# Refining a minibinder against DrrA

The target is bacterial DrrA, the ATP-binding protein of a daunorubicin/doxorubicin resistance ABC transporter. Every structure and binding outcome described here is a computational prediction, not a measurement.

Target sequence: MVTVRNISKIYNKTIKALDNISLDVKRGSVTALLGPNGAGKTTLVRILATLLTPEHGSARVAGFDIIRDAQKLRSVIGLAGQYAAVDESLTGRENLEMVGRLYHLSALSARQRAEELLQQFDLDDAGDRILKTYSGGMRRRLDLAASLVVRPQILFLDEPTTGLDPRGRFALWHVIRELVKDGTTVLLTTQYMEEADQLANKIFVIDRGSIIAQGTADELKKQVGGDVLELHVADRSFINEAVGVITQFGNEVPHINEDTNIITMAVTGGTSVLVDVVRKFDVANIKINDIVLRRPSLDDVFLTLTGHTAE

Starting minibinder, 67 residues: DRHGLRLVEKDGRPVFERNGKELASVKLEDGVEKYTITLNGRQINFFLLITLDEIEEFLEEEAKRQQ

Backbone model:
Amino acid sequence: MVTVRNISKIYNKTIKALDNISLDVKRGSVTALLGPNGAGKTTLVRILATLLTPEHGSARVAGFDIIRDAQKLRSVIGLAGQYAAVDESLTGRENLEMVGRLYHLSALSARQRAEELLQQFDLDDAGDRILKTYSGGMRRRLDLAASLVVRPQILFLDEPTTGLDPRGRFALWHVIRELVKDGTTVLLTTQYMEEADQLANKIFVIDRGSIIAQGTADELKKQVGGDVLELHVADRSFINEAVGVITQFGNEVPHINEDTNIITMAVTGGTSVLVDVVRKFDVANIKINDIVLRRPSLDDVFLTLTGHTAE
Amino acid sequence: DRHGLRLVEKDGRPVFERNGKELASVKLEDGVEKYTITLNGRQINFFLLITLDEIEEFLEEEAKRQQ
Repeated sequence: MVTVRNISKIYNKTIKALDNISLDVKRGSVTALLGPNGAGKTTLVRILATLLTPEHGSARVAGFDIIRDAQKLRSVIGLAGQYAAVDESLTGRENLEMVGRLYHLSALSARQRAEELLQQFDLDDAGDRILKTYSGGMRRRLDLAASLVVRPQILFLDEPTTGLDPRGRFALWHVIRELVKDGTTVLLTTQYMEEADQLANKIFVIDRGSIIAQGTADELKKQVGGDVLELHVADRSFINEAVGVITQFGNEVPHINEDTNIITMAVTGGTSVLVDVVRKFDVANIKINDIVLRRPSLDDVFLTLTGHTAE
Repeated sequence: DRHGLRLVEKDGRPVFERNGKELASVKLEDGVEKYTITLNGRQINFFLLITLDEIEEFLEEEAKRQQ
């Protein structure tokens, strides 16, 4: 569905927003581009959606070249994300009908399509209310519905749940899963590890304009190399001593969150490590608030690969 | 038949005019294309991946409906 080959994007002749990006999106799947803000996620989506021209490299979307076939490509892709795609002064139904007319559906077809989308997105009861009265989650579902009026082959979702509460986020995830069940191809960007974990068939991890890892969520989590020991140090003045003690139990460098006094490190050895760490901290007279041994998350993967959190 | 519709450029952005009145324009806003369409005296805004040909055809269809 999507093929990206060695794409680079340079702003102001000096800032490499993307540095030699290559990736593929499989038809009928969800692919996630996972990384922090500023990593290049939105830049890549804009290039693939024909809104931005790369300095180097090439890409094809749905068999179309993003430069030479840009106008034809726009008829087979949808884009939704962080922006308000539709007009708040219109009702939900009026917005969807207007979008249909802008894409040259007949009046009858535009009306029928609007009704279908209102039902599919659980907005039929609200369809004749002005968008100004919609909740944030309802607004995001309608924005997504507008991108689907002409039934695109691939949907680009740029941070689709940013700013939504948990209820709104779960509702939008449900809609995305249903679209994929019906055969829609999705490329989404996200900084939320749980979003990538819950939605994506394949994940590309991006940092500082480069792809640093790829795989399924499970494949990526295996790169941590073991379970994660998480330790809350009571007194910040003892953090360096605590790191010295905990380093004895692992093969990797501990990570320190100085804002929370939490130290994390990948370890092997199961619950015996936990007991030994507690004993060593008692001997060293280092007070801890909490200690836990847990399974790795995608946050741990990102930290392992980059040395910093995705935030 | 274009009913007097013209595509011109104002401040680097495409603008559709009829009888000196702006009916639609496109500008890049926050990295996405914002379409402003004047319909029945109201300005309606969309962030869509549409083309200038599609806007032109819509405006011509709208003119036919008002006749």

The binder lays its fifth strand along a target loop, with backbone hydrogen bonds from binder N45 to target D87 and from binder F47 to target A85. Binder I37, F46, L48 and F58 cover a hydrophobic helical patch formed by target M98, V99 and L102. Salt bridges join binder E33 to target R74 and binder E62 to target R101.

This design is the first running best. Substitutions always refer to the binder.

## G31A/T51I/R65K

Binder G31 grazes target R46 and L51, binder T51 rests on target Q71, and binder R65 lies near the like-charged target R101. The candidate is predicted to be strongly deleterious. It has no reliable pose, and the modest original contacts do not explain why.

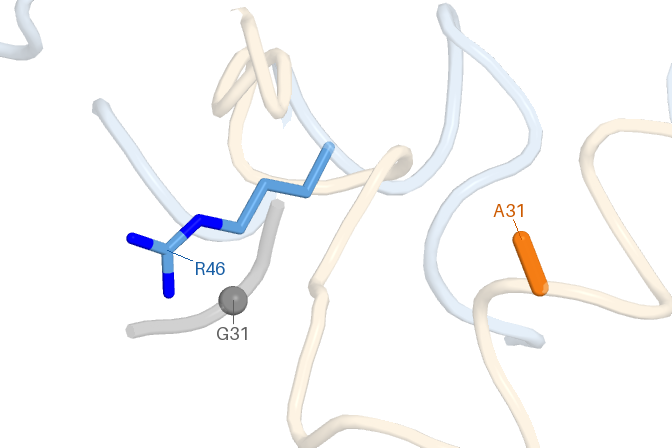
G31A laid onto the earlier design's pose near target R46, with the old side chain gray, the new one orange and target residues blue. Only one of the repeated predictions is pictured each time, with dashes for its possible hydrogen bonds; only those that persist from model to model count as bonds in the text.

## I44N/N45L/I50M

Binder I44 packs against target D87 and L90, while the backbone of binder N45 bonds to target D87. Binder I50 touches target Y103 and makes a backbone hydrogen bond to target R74.

Together, the substitutions are predicted to be highly deleterious, leaving the binder's placement uncertain. Swapping polar and nonpolar character at neighboring positions may unsettle the strand, though I50M could also contribute.

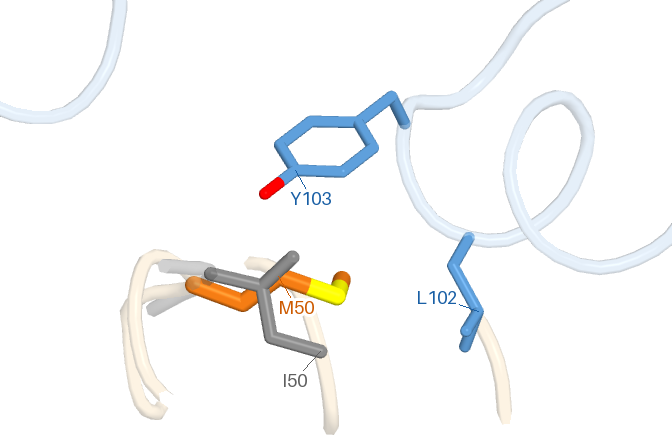
I50M with target L102 and Y103.

## Q43V/F58D/E61L

Binder F58 lies against target M98, R101 and L102, whereas binder Q43 and E61 only brush target D87 and H104, respectively. This combination is predicted to be severely deleterious. No dependable pose emerges, plausibly because a small, charged aspartate cannot cover the hydrophobic patch as phenylalanine does.

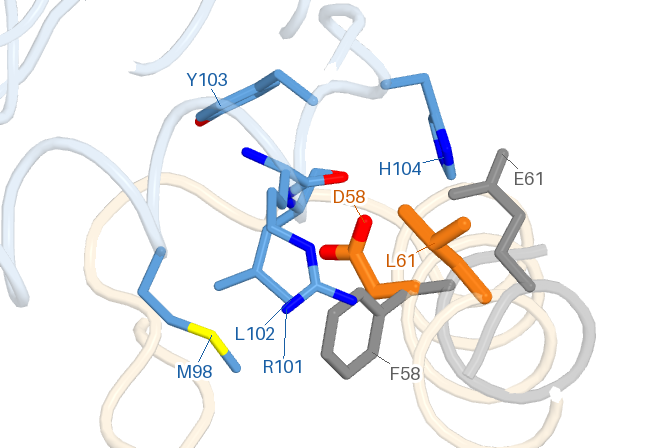
F58D/E61L laid onto the earlier design's pose, with target M98, R101, L102, Y103 and H104.

## F46V/L49R/R65E

Binder F46 contacts target V86, M98, V99 and L102. Binder L49 nestles among target L51, R74, I77 and L79, and binder R65 sits near target R101.

The set is predicted to be strongly deleterious, with no convincing complex. Valine probably underfills the central patch, and arginine brings charge into a largely greasy site beside target R74. Either could outweigh any relief of repulsion at position 65.

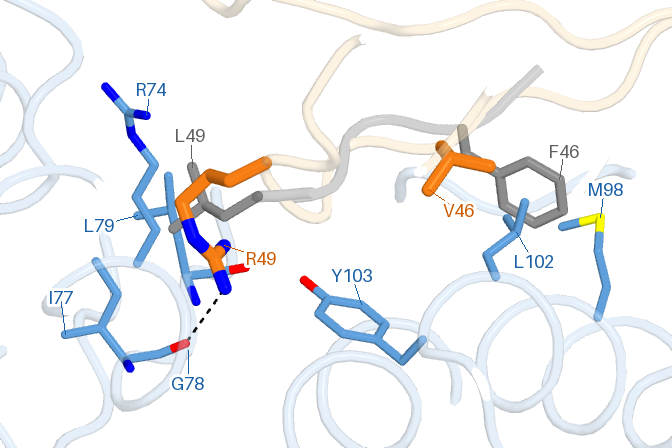
F46V/L49R with target R74, I77, L79, M98, L102 and Y103.

## T51D

Binder T51 sits in a loop and packs against target Q71. Alone, this substitution is predicted to be highly deleterious, and the pose becomes unreliable. That light contact hardly explains the effect, but threonine's small, uncharged, polar side chain may suit the loop's shape.

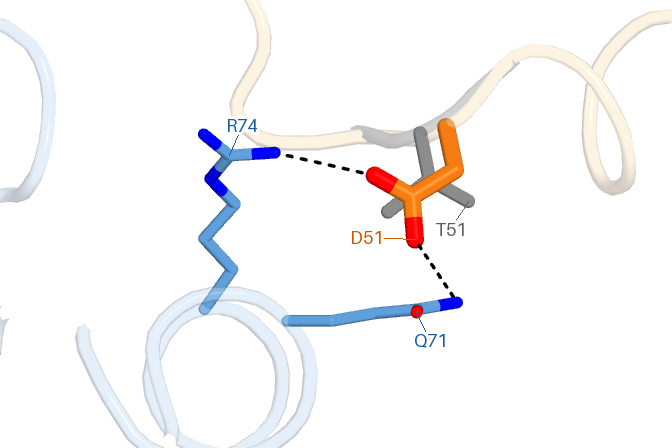
T51D with target Q71 and R74.

## E33I/L48M/E54Y

Binder E33 touches target L51 and pairs with target R74, and binder L48 packs on target V99. Binder E54 meets target Y103 and H104, with a backbone hydrogen bond to the latter.

The candidate is predicted to be severely deleterious and cannot be placed with confidence. A bulky tyrosine may fit poorly beside target H104, but the three effects cannot be separated.

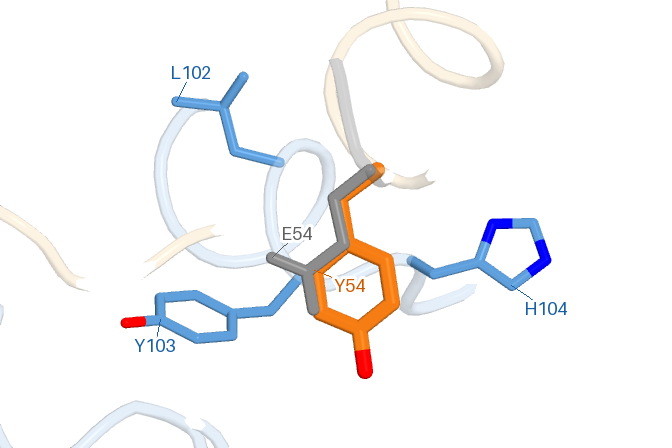
E54Y with target L102, Y103 and H104.

## E33L/I50V/E62Y

Binder E33 and E62 form the salt bridges to target R74 and R101, and binder I50 leans on target Y103. Changing all three is predicted to be strongly deleterious. No trustworthy pose remains, perhaps because thinner packing at position 50 compounds the loss of charge pairing.

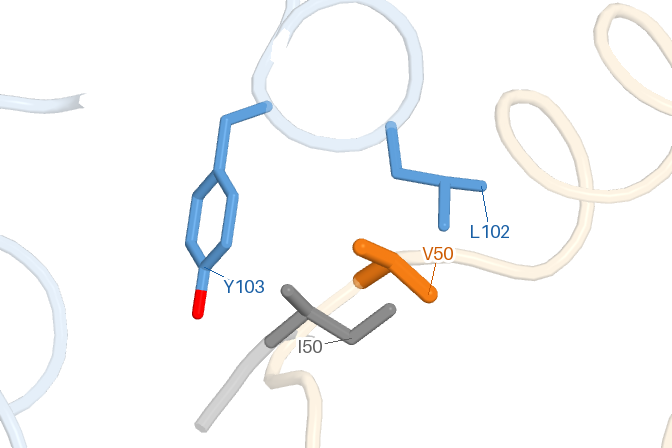
I50V with target L102 and Y103.

## I50V/E57D/E61D

Binder I50 contacts target Y103, while binder E57 packs on target H104 and binder E61 just reaches it. Although each side chain is only a carbon shorter, the combination is predicted to be highly deleterious, with no settled pose. Charge is preserved, so reach or helix stability may matter, as aspartate favors helices less than glutamate does. I50V is again a suspect but is not isolated.

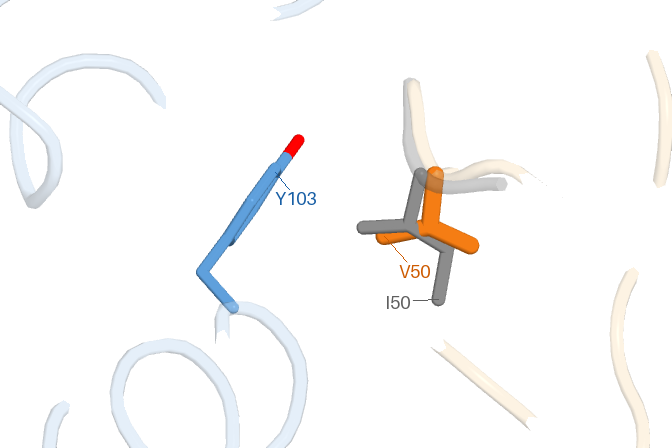
I50V with target Y103.

## E29V/G31Y/E33P

Binder E29 has no steady target contact, binder G31 skims target R46 and L51, and binder E33 touches target L51 while pairing with target R74. These substitutions are predicted to be beneficial, and the candidate becomes the running best.

Binder V29 now packs on target Y83, binder Y31 on target Y11, R46 and L52, and binder P33 on target L51. Binder L48 and I50 also gain contact with target L102. The added nonpolar packing appears to outweigh losing the salt bridge and the backbone hydrogen bonds from binder L49 and I50.

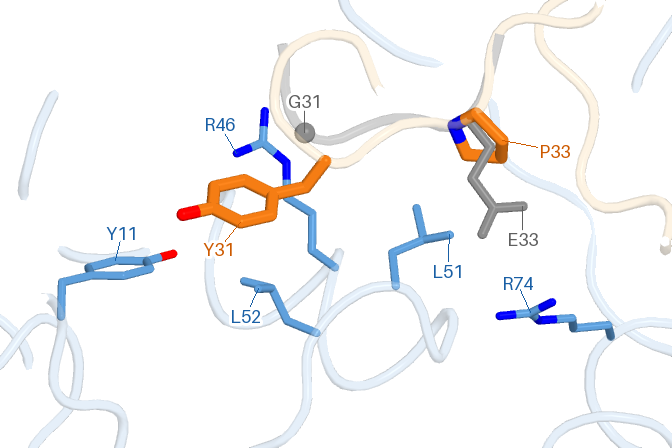
G31Y/E33P with target Y11, R46, L51, L52 and R74.

## I37L/L49Q/D53H

Binder I37 touches target L102, binder L49 sits among target L51, I77 and L79, and binder D53 has no stable partner. The result is predicted to be strongly deleterious, with no credible pose. Like arginine earlier, glutamine puts a polar group into the hydrophobic site around position 49, a likely though unisolated cause.

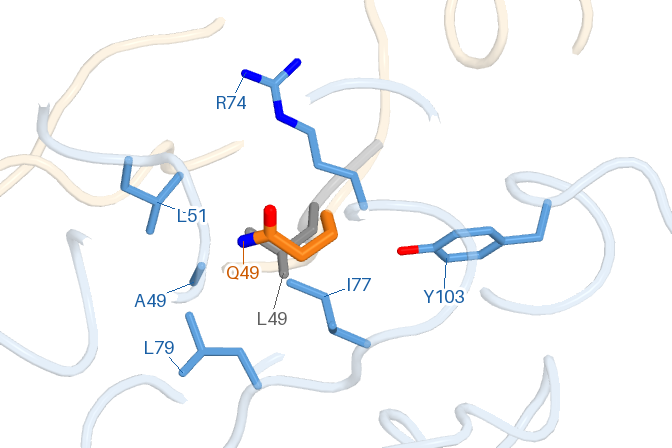
L49Q with target L51, R74, I77, L79 and Y103.

## E54D

Binder E54 packs against target H104 and hydrogen-bonds to it through the backbone. Shortening the side chain is predicted to be beneficial, so D54 joins the running best.

The aspartate keeps the packing and now makes the hydrogen bond through its side chain. Its shorter reach probably places the carboxylate well for the histidine.

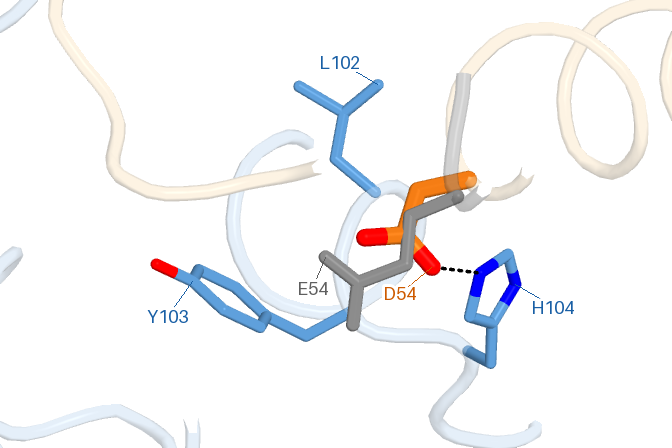
E54D with target L102, Y103 and H104.

## Y31M/I50F/F58W

Binder Y31 rests on target R46 and L52, binder I50 on target L102 and Y103, and binder F58 on target M98, R101 and L102. This candidate is predicted to be deleterious, and the running best stands.

Binder M31 keeps only target L52, binder F50 adds target V99, and binder W58 retains the same partners. Binder L48 trades target L102 for A85 and A146, and binder E62 loses its salt bridge to target R101. The larger rings may displace their neighbors while methionine gives up useful packing.

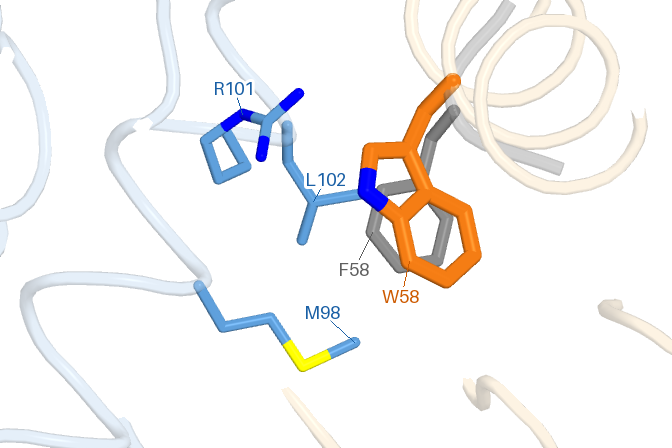
F58W with target M98, R101 and L102.

## R42K/N45K/F58H

Binder R42 hydrogen-bonds to target S89, the backbone of binder N45 bonds to target D87, and binder F58 covers target M98, R101 and L102. The substitutions are predicted to be severely deleterious, and no clear binding mode survives. Histidine may be too polar for the patch, and lysine lacks arginine's broad hydrogen-bonding group.

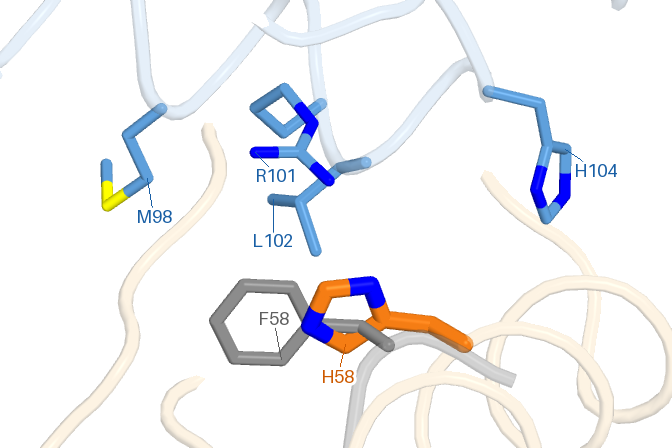
F58H with target M98, R101, L102 and H104.

## Q43R/I44A/I55V

Binder Q43 grazes target D87, binder I44 packs on target D87, L90 and M98, and binder I55 lightly touches target L102. The combination is predicted to be beneficial and is carried forward.

Binder R43 brushes target D87 and S89, binder A44 keeps target D87 and L90, and binder V55 makes no lasting contact. Binder R42 gains a salt bridge to target E94, and binder F47 reaches target A84, while binder F46 loses target V86. Less bulk at position 44 may let the strand settle differently, though no substitution can take sole credit.

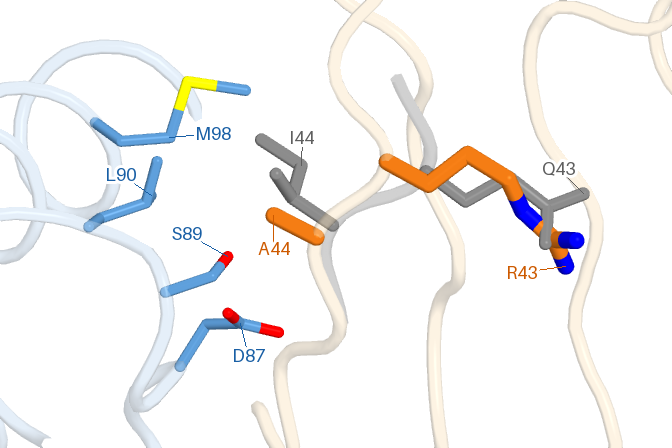
Q43R/I44A with target D87, S89, L90 and M98.

## The resulting design

The overall best carries E29V/G31Y/E33P/Q43R/I44A/E54D/I55V. It is predicted to bind far better than the start, with a confidently modelled interface.

Final sequence: DRHGLRLVEKDGRPVFERNGKELASVKLVDYVPKYTITLNGRRANFFLLITLDDVEEFLEEEAKRQQ

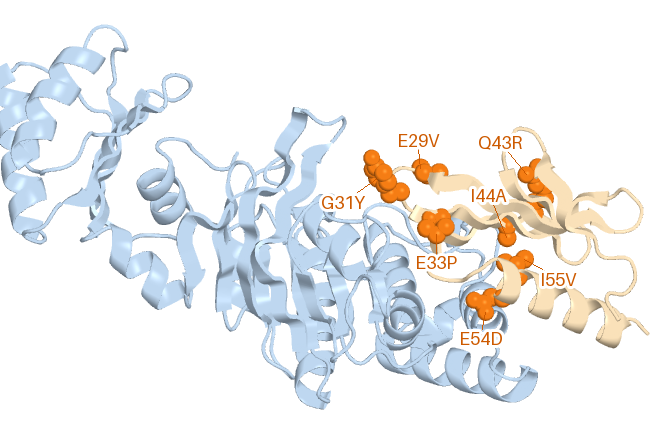
The whole final complex, with the target pale blue, the binder pale orange and side chains that differ from the start as orange spheres.

## What DrrA wants from a binder

The predictions favor a strand bonded through its backbone to target A85 and D87, beside a hydrophobic core. Binder I37, F46, L48, I50 and F58 cover target M98, V99, L102 and Y103, while binder L49 fills the site at target L51, I77 and L79. Binder V29 and Y31 extend the packing to target Y83, Y11 and L52, and alanine suffices at binder position 44.

At the rim, the models favor binder D54 against target H104, binder R42 against target E94, and binder E62 against target R101. The salt bridge to target R74 appears dispensable.

The predictions argue against aspartate at binder position 51, polar residues at 49 or 58, a smaller residue at 46, and resizing 50 or 58. Only the first of these is tested alone, so the others are inferences from combined substitutions.